A minibinder against a PadR family regulator from Parvimonas

The target was a PadR family transcriptional regulator from Parvimonas: MFSIQGEILDFCVLAIVNRSDTYGYEITQKLMATIEISESTLYPVLRRLLKNGLLDSYDVAFDGRNRRYYRITGAGRDVLNFNKEKWNIYVKQVNQIVGGNDD

The starting design was a 75-residue minibinder: SMTREELEAEKEIKENQAYSYLRQILATGKEIEEKEGELSEAEKRALEDRVNANISKFDDLERAVERLEELIAQL

Here is the predicted structure of the unmutated complex.
């Protein structure tokens, strides 16, 4: 398997949060519904994205508790858009090699 | 005041606790999903309360780790 979990996971989490502000459990559910990962992999992703300023967080009062919501920042959206472009180029390149002779 | 080594050790303990709560949250969430339609309203509420309580514990640990990282960075 390629060593793609770090940057690819960052990209996926940014995309999820970009669609709507959300909390860690929901991010994990959405990601694990599509990609096989361990829960221990997600936590470093959230920590890294916060530390690098690509996400920020805020508390929402919920049933007598505080729940930490994540929101994409302007810098996070710029990175997401750049990664979308890189991904499209990468997929085209791989498909030309793997997909064979007809393109 | 704590040394770098003591702060790093405390951070690791809190990180491991956070991983444990995240695992529990996901396992309970899966139980709710797998038993959809088989749970009484009271049973569903109890499992959801446990998930929400564990989310709060996970969030508190994450904030504590961030604080420890800030203290380490000051050394």
């Amino acid at each position: 398997m390629f060593s793609i979990q770090g940057e690819i996971l960052d990209f996926c989490v940014l995309a999820i949060v970009n669609r709507s502000d959300t909390y860690g459990y929901e991010i994990t559910q959405k990601l694990m519904a599509t990609i096989e990962i361990s829960e221990s992999t997600l936590y470093p992703v959230l920590r890294r994205l916060l530390k690098n300023g690509l996400l920020d967080s805020y508390d929402v009062a919920f049933d007598g508790r505080n729940r930490r919501y994540y929101r994409i920042t302007g810098a996070g959206r710029d990175v997401l858009n750049f990664n979308k472009e890189k991904w499209n180029i990468y997929v085209k390149q791989v498909n030309q090699i793997v997909g064979g002779n007809d393109d | 005041s704590m040394t770098r080594e003591e702060l790093e050790a405390e951070k690791e303990i809190k990180e491991n606790q956070a991983y444990s709560y995240l695992r529990q949250i996901l396992a309970t969430g899966k139980e709710i999903e797998e038993k959809e339609g088989e749970l009484s309203e009271a049973e569903k509420r109890a499992l959801e309360d446990r998930v929400n309580a564990n989310i709060s514990k996970f969030d508190d640990l994450e904030r504590a780790v961030e604080r420890l990282e800030e203290l380490i960075a000051q050394l």

The site combined a helical face, carrying the target's Tyr25, Glu39, Tyr43 and Arg47, with strands presenting Arg65, Arg67, Arg68 and Tyr70. The binder's first helix lay against the helical face, and its second spanned both regions. All structures and outcomes here were computed, with no affinity measurements behind them.

In the first round, changing the binder's alanine 53 to lysine was predicted to preserve affinity. Both side chains, on the second helix, only grazed the target's Arg65, and the starting design remained the current lead.

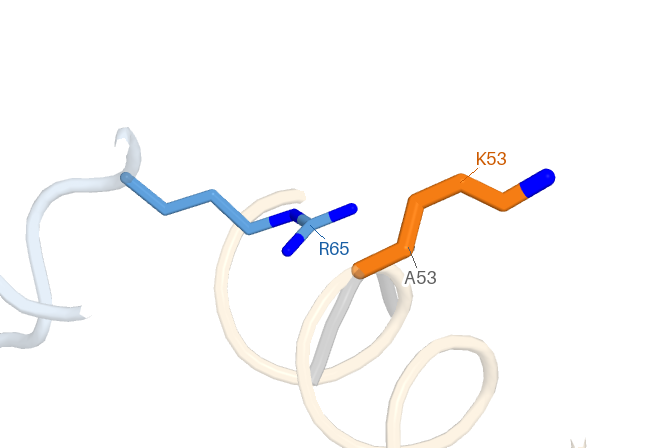
Alanine 53 to lysine near target Arg65, with the old side chain gray, the new one orange and the target blue. Only one of the repeated predictions is pictured each time, with dashes for its possible hydrogen bonds; the description keeps to bonds found in a majority of the models.

According to the model, isoleucine 25 to glutamate decreased binding. The isoleucine had rested against the target's Tyr25 from the first helix, and the variant could not be placed reliably. A carboxylate was probably a poor substitute for hydrocarbon against that ring.

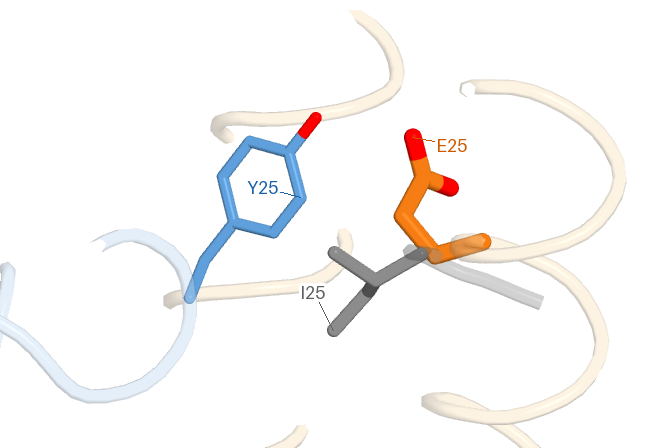
Isoleucine 25 to glutamate, overlaid on the earlier pose, beside target Tyr25.

Built together into the second helix, aspartate 59 to asparagine and glutamate 62 to aspartate loosened predicted binding greatly. The binder's Asp59 had hydrogen-bonded to the backbone of target Arg68, while Glu62 paired with that arginine's charge and contacted target Tyr43 and Tyr70. With two changes and no dependable pose, this round alone could not apportion the loss.

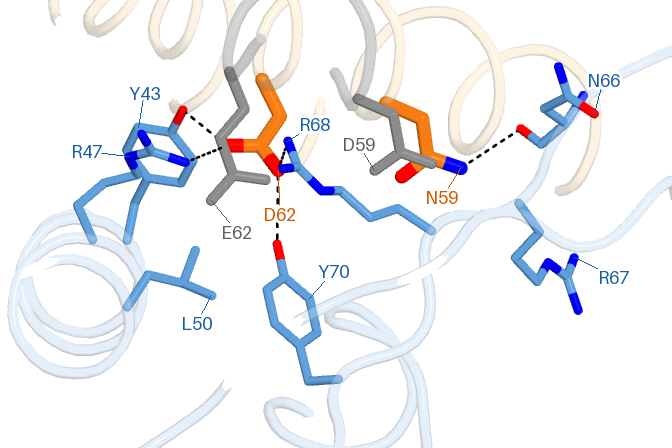
Aspartate 59 to asparagine and glutamate 62 to aspartate, near target Tyr43, Arg68 and Tyr70.

For glutamate 62 to aspartate with glutamate 66 to serine, the prediction was much improved binding. Asp62 kept the target partners Tyr43, Arg68 and Tyr70, adding a hydrogen bond to Tyr43 and a salt bridge to Arg47. One turn along, Ser66 replaced a salt bridge to Arg68 with hydrogen bonds to both arginines. Shorter side chains may have fitted this polar cluster more closely, though neither change was tested alone. Both were carried into the new lead.

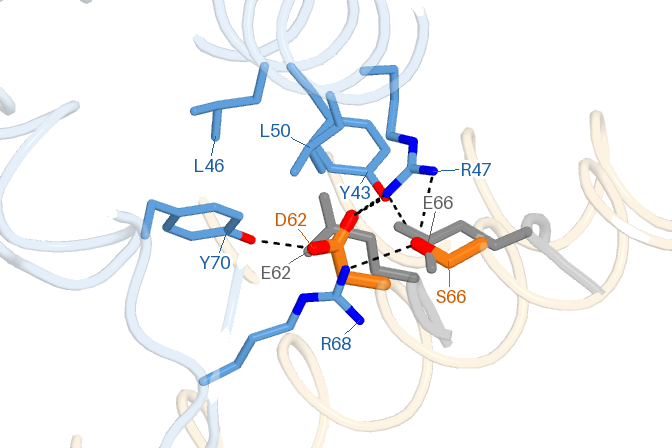
Glutamate 62 to aspartate and glutamate 66 to serine, among target Tyr43, Arg47, Arg68 and Tyr70.

The point about glutamate 69 to tyrosine was that it weakened the modelled interaction. Late in the second helix, the ring lay against target Arg47 where the glutamate had formed a salt bridge, suggesting that packing did not repay the lost charge pair.

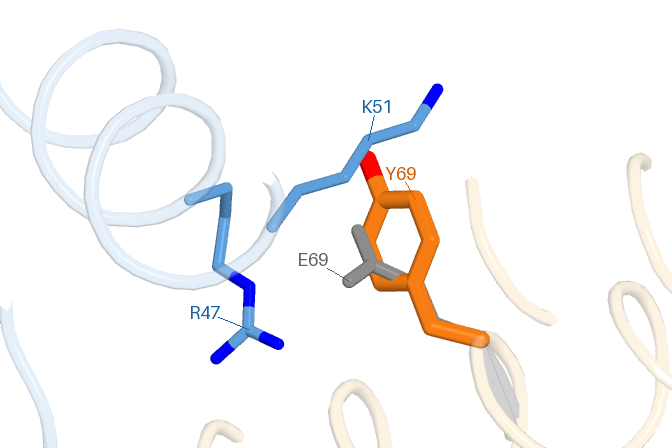
Glutamate 69 to tyrosine beside target Arg47 and Lys51.

Glutamate 15 to glycine with valine 65 to phenylalanine, compared with the current lead, was predicted to preserve affinity. The glycine gave up most of a first-helix contact with target Tyr43, while the phenylalanine reached that ring from the second helix and still touched target Arg47. A loss and a gain may have cancelled, and neither change was kept.

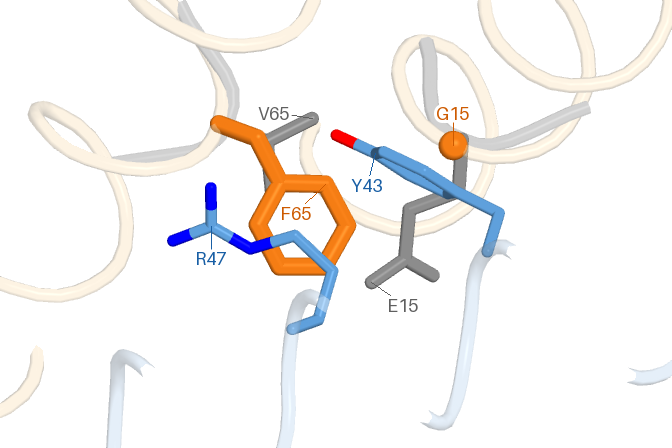
Glutamate 15 to glycine and valine 65 to phenylalanine, with target Tyr43 and Arg47.

In the model, phenylalanine 58 to lysine with glutamate 69 to glutamine sharply decreased binding and left the pose uncertain. These changes removed an aromatic partner for target Tyr43 and an acidic partner for target Arg47. They also made the second helix more positive opposite several arginines, which plausibly hurt.

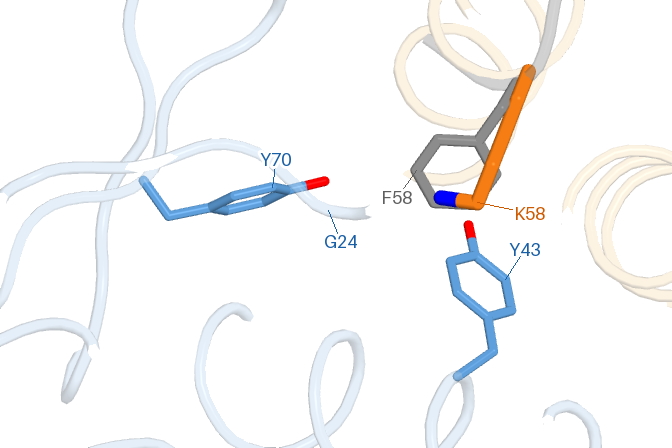
Phenylalanine 58 to lysine, overlaid on the earlier pose, near target Gly24, Tyr43 and Tyr70.

Introduced into the current lead, aspartate 59 to histidine and glutamate 69 to tyrosine greatly loosened computed binding. No reliable pose emerged. The tyrosine alone had cost less, so disturbing the aspartate's fit against target Arg67 and Arg68 probably added to the damage.

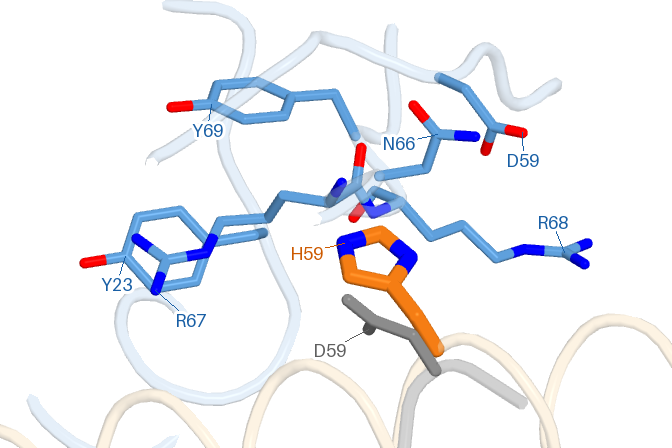
Aspartate 59 to histidine, overlaid on the earlier pose, near target Asn66, Arg67 and Arg68.

For tyrosine 19 to valine, the predicted result was improved binding. This first-helix position retained its contacts with target Ser40 and Tyr43 and gained one with Glu39. The compact side chain seemed to sit more comfortably against the target helix than the bulky ring, and this variant became the current lead.

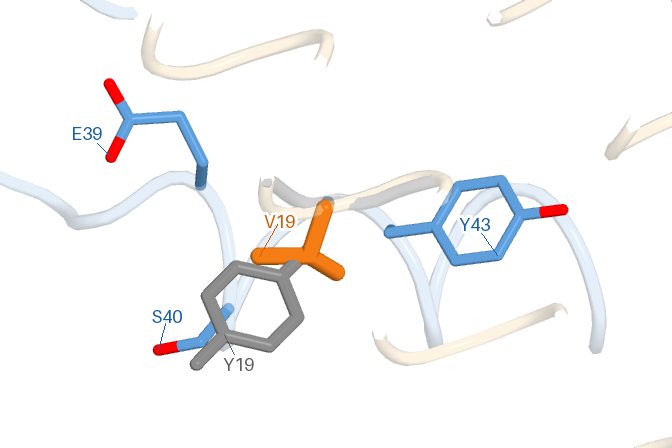
Tyrosine 19 to valine against target Glu39, Ser40 and Tyr43.

The effect of arginine 63 to histidine with serine 66 to leucine was a much weaker predicted interaction. From the second helix, Arg63 had formed a salt bridge with the target's Asp59 and a hydrogen bond to its Asn66 backbone. Histidine is shorter and mostly neutral, and a leucine side chain cannot reproduce the serine's hydrogen bonds to target Arg47 and Arg68. Either could have mattered, but the variant's pose was unresolved.

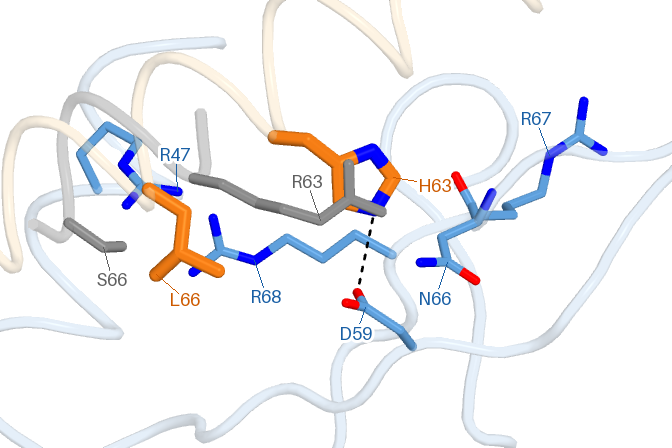
Arginine 63 to histidine and serine 66 to leucine, near target Arg47, Asp59, Asn66 and Arg68.

The binder's aspartate 59 to asparagine, now tried alone, was predicted to reduce affinity severely. The amide still touched target Arg68 but lost the hydrogen bond to its backbone and the contact with Arg67. The binder's Asn52 and Ile55 also let go of Arg67, and its Ser56 of target Arg65. Since the side chain hardly changed in size, the carboxylate itself appeared to organize this stretch.

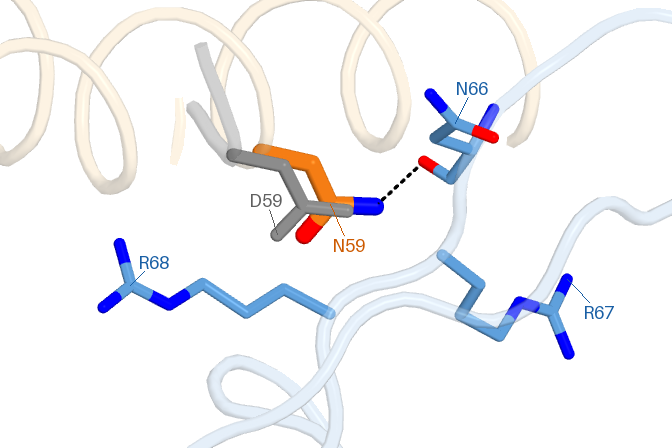
Aspartate 59 to asparagine beside target Asn66, Arg67 and Arg68.

According to the model, serine 56 to aspartate left binding about the same. The new acid on the second helix formed salt bridges with target Arg65 and Arg67, but the binder's Asn52 lost its hydrogen bond to Arg67. That exchange, or the cost of stripping water from the charges, may have absorbed any gain.

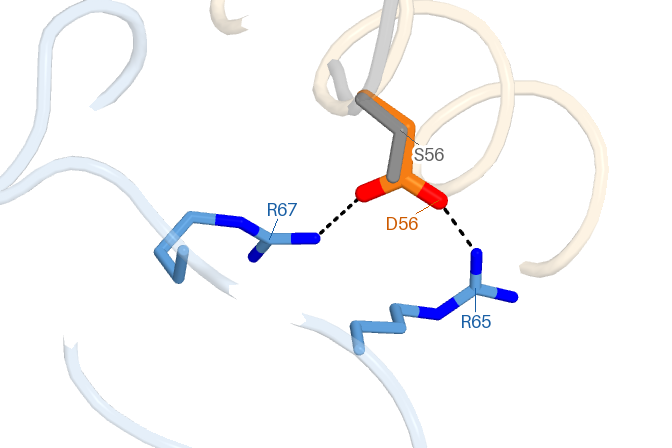
Serine 56 to aspartate with target Arg65 and Arg67.

Placed in the same lead, serine 56 to glutamate also preserved predicted binding. A salt bridge replaced the hydrogen bond to target Arg65, while the binder's Asp59 lost its packing against target Arg67. Extra charge here brought no evident benefit, and the serine stayed.

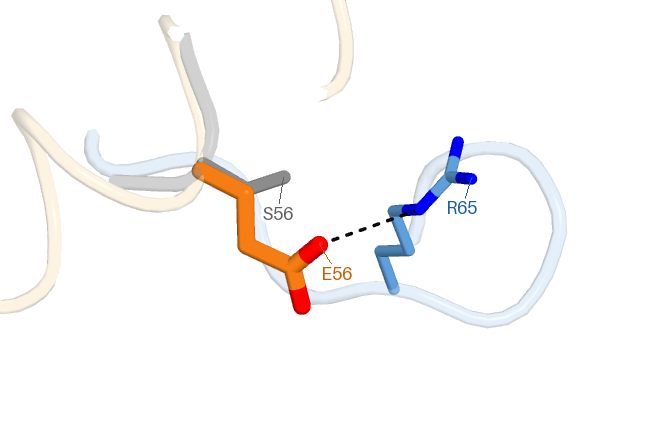
Serine 56 to glutamate beside target Arg65.

For valine 19 to tyrosine with aspartate 62 to glutamate, which restored two starting residues, the prediction was much weaker binding. Tyr19 touched target Pro44 instead of Glu39. Glu62 kept salt bridges to target Arg47 and Arg68 but lost the hydrogen bonds to Tyr43 and Tyr70. Tyrosine had already fared worse at position 19, so the longer acid's share of the loss was uncertain.

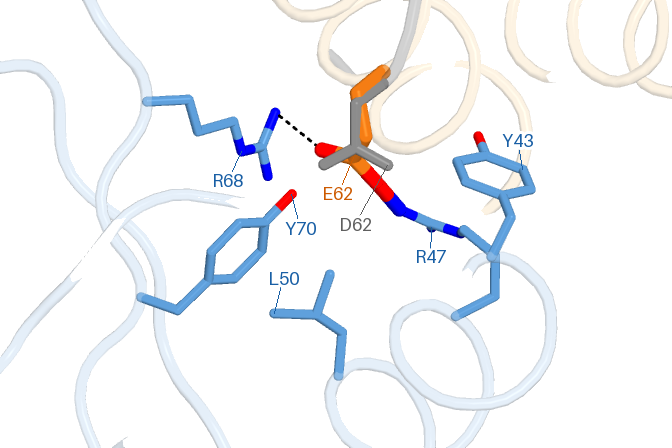
Aspartate 62 to glutamate among target Tyr43, Arg47, Arg68 and Tyr70.

The thing to note about glycine 29 to valine was that it left the modelled interaction essentially alone. The valine settled against target Tyr25, which the first-helix glycine had only brushed. The contacts did not explain why this added nothing, and the change was not kept.

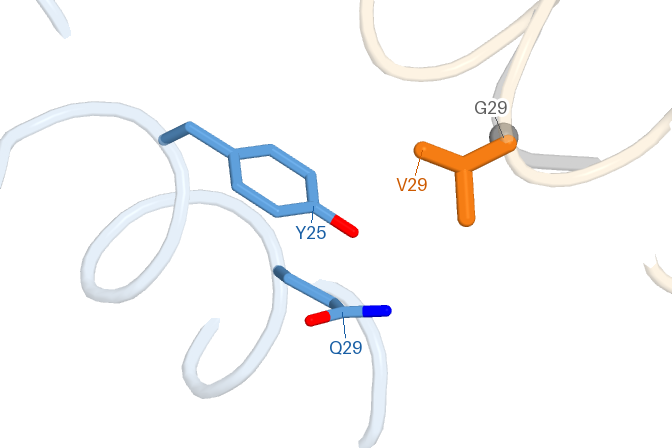
Glycine 29 to valine near target Tyr25 and Gln29.

Valine 19 to histidine with arginine 63 to asparagine was predicted to reduce affinity greatly relative to the current lead. His19 touched target Ser40 but no longer Glu39 or Tyr43. Asn63 hydrogen-bonded to target Asp59 and Arg68 but could not supply the salt bridge. Losses on both helices probably contributed.

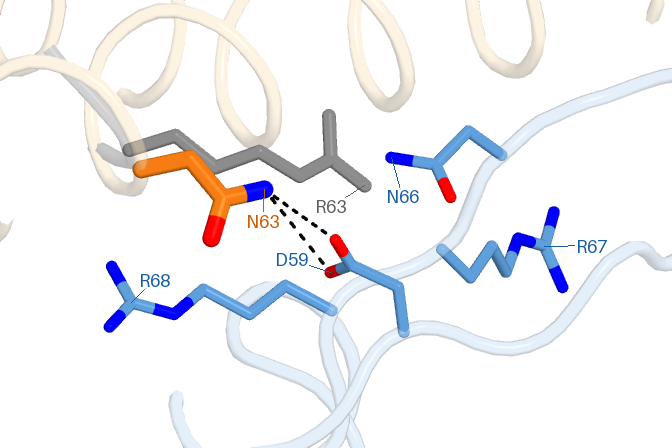
Arginine 63 to asparagine near target Asp59, Asn66 and Arg68.

In the model, arginine 63 to tyrosine decreased binding. The ring scarcely reached target Arg68, and both the salt bridge to target Asp59 and the bond to the Asn66 backbone disappeared. Those interactions apparently outweighed any repulsion between the two neighboring arginines.

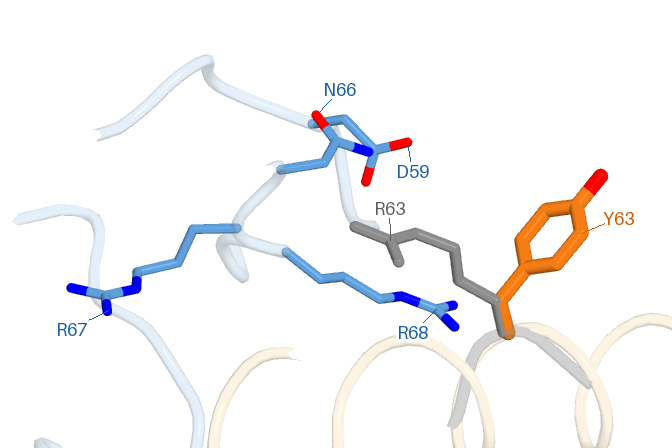
Arginine 63 to tyrosine near target Asp59, Asn66 and Arg68.

The best design overall carried tyrosine 19 to valine, glutamate 62 to aspartate and glutamate 66 to serine. It had a confidently modelled interface and was predicted to bind far better than the start.

Its sequence was: SMTREELEAEKEIKENQAVSYLRQILATGKEIEEKEGELSEAEKRALEDRVNANISKFDDLDRAVSRLEELIAQL

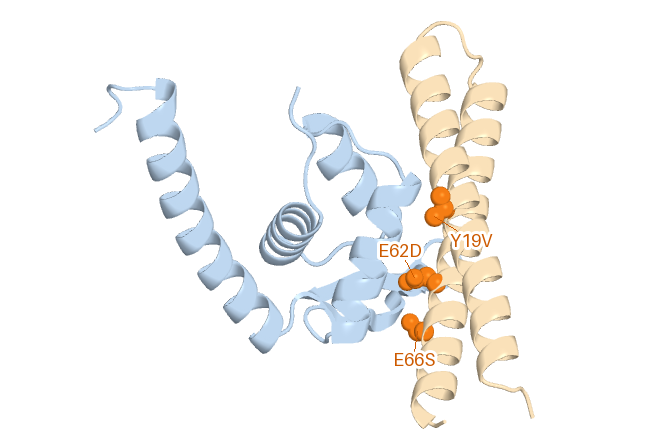
The final complex, with the target pale blue, the binder pale orange and side chains that differ from the start as orange spheres.

On the binder's first helix, the predictions favored aliphatic packing: a compact valine at 19 against target Glu39, Ser40 and Tyr43, and isoleucine at 25, alongside the untested Leu22 and Leu26, against target Tyr25. On the second helix, they favored precisely placed polar groups. Asp59 met the backbone of target Arg68, the short Asp62 and Ser66 together engaged target Arg47 and Arg68, Arg63 paired with the target's Asp59, and Glu69 with its Arg47. The binder's Phe58 lay against target Tyr43, though its contribution was never isolated.

Extra acid at binder position 56 or extra bulk at 29 added contacts without a predicted gain. The predictions argued against a large ring at 19, an acid at 25, and giving up the charges at 59, 63 or 69. At 59, even the closely matched amide was costly.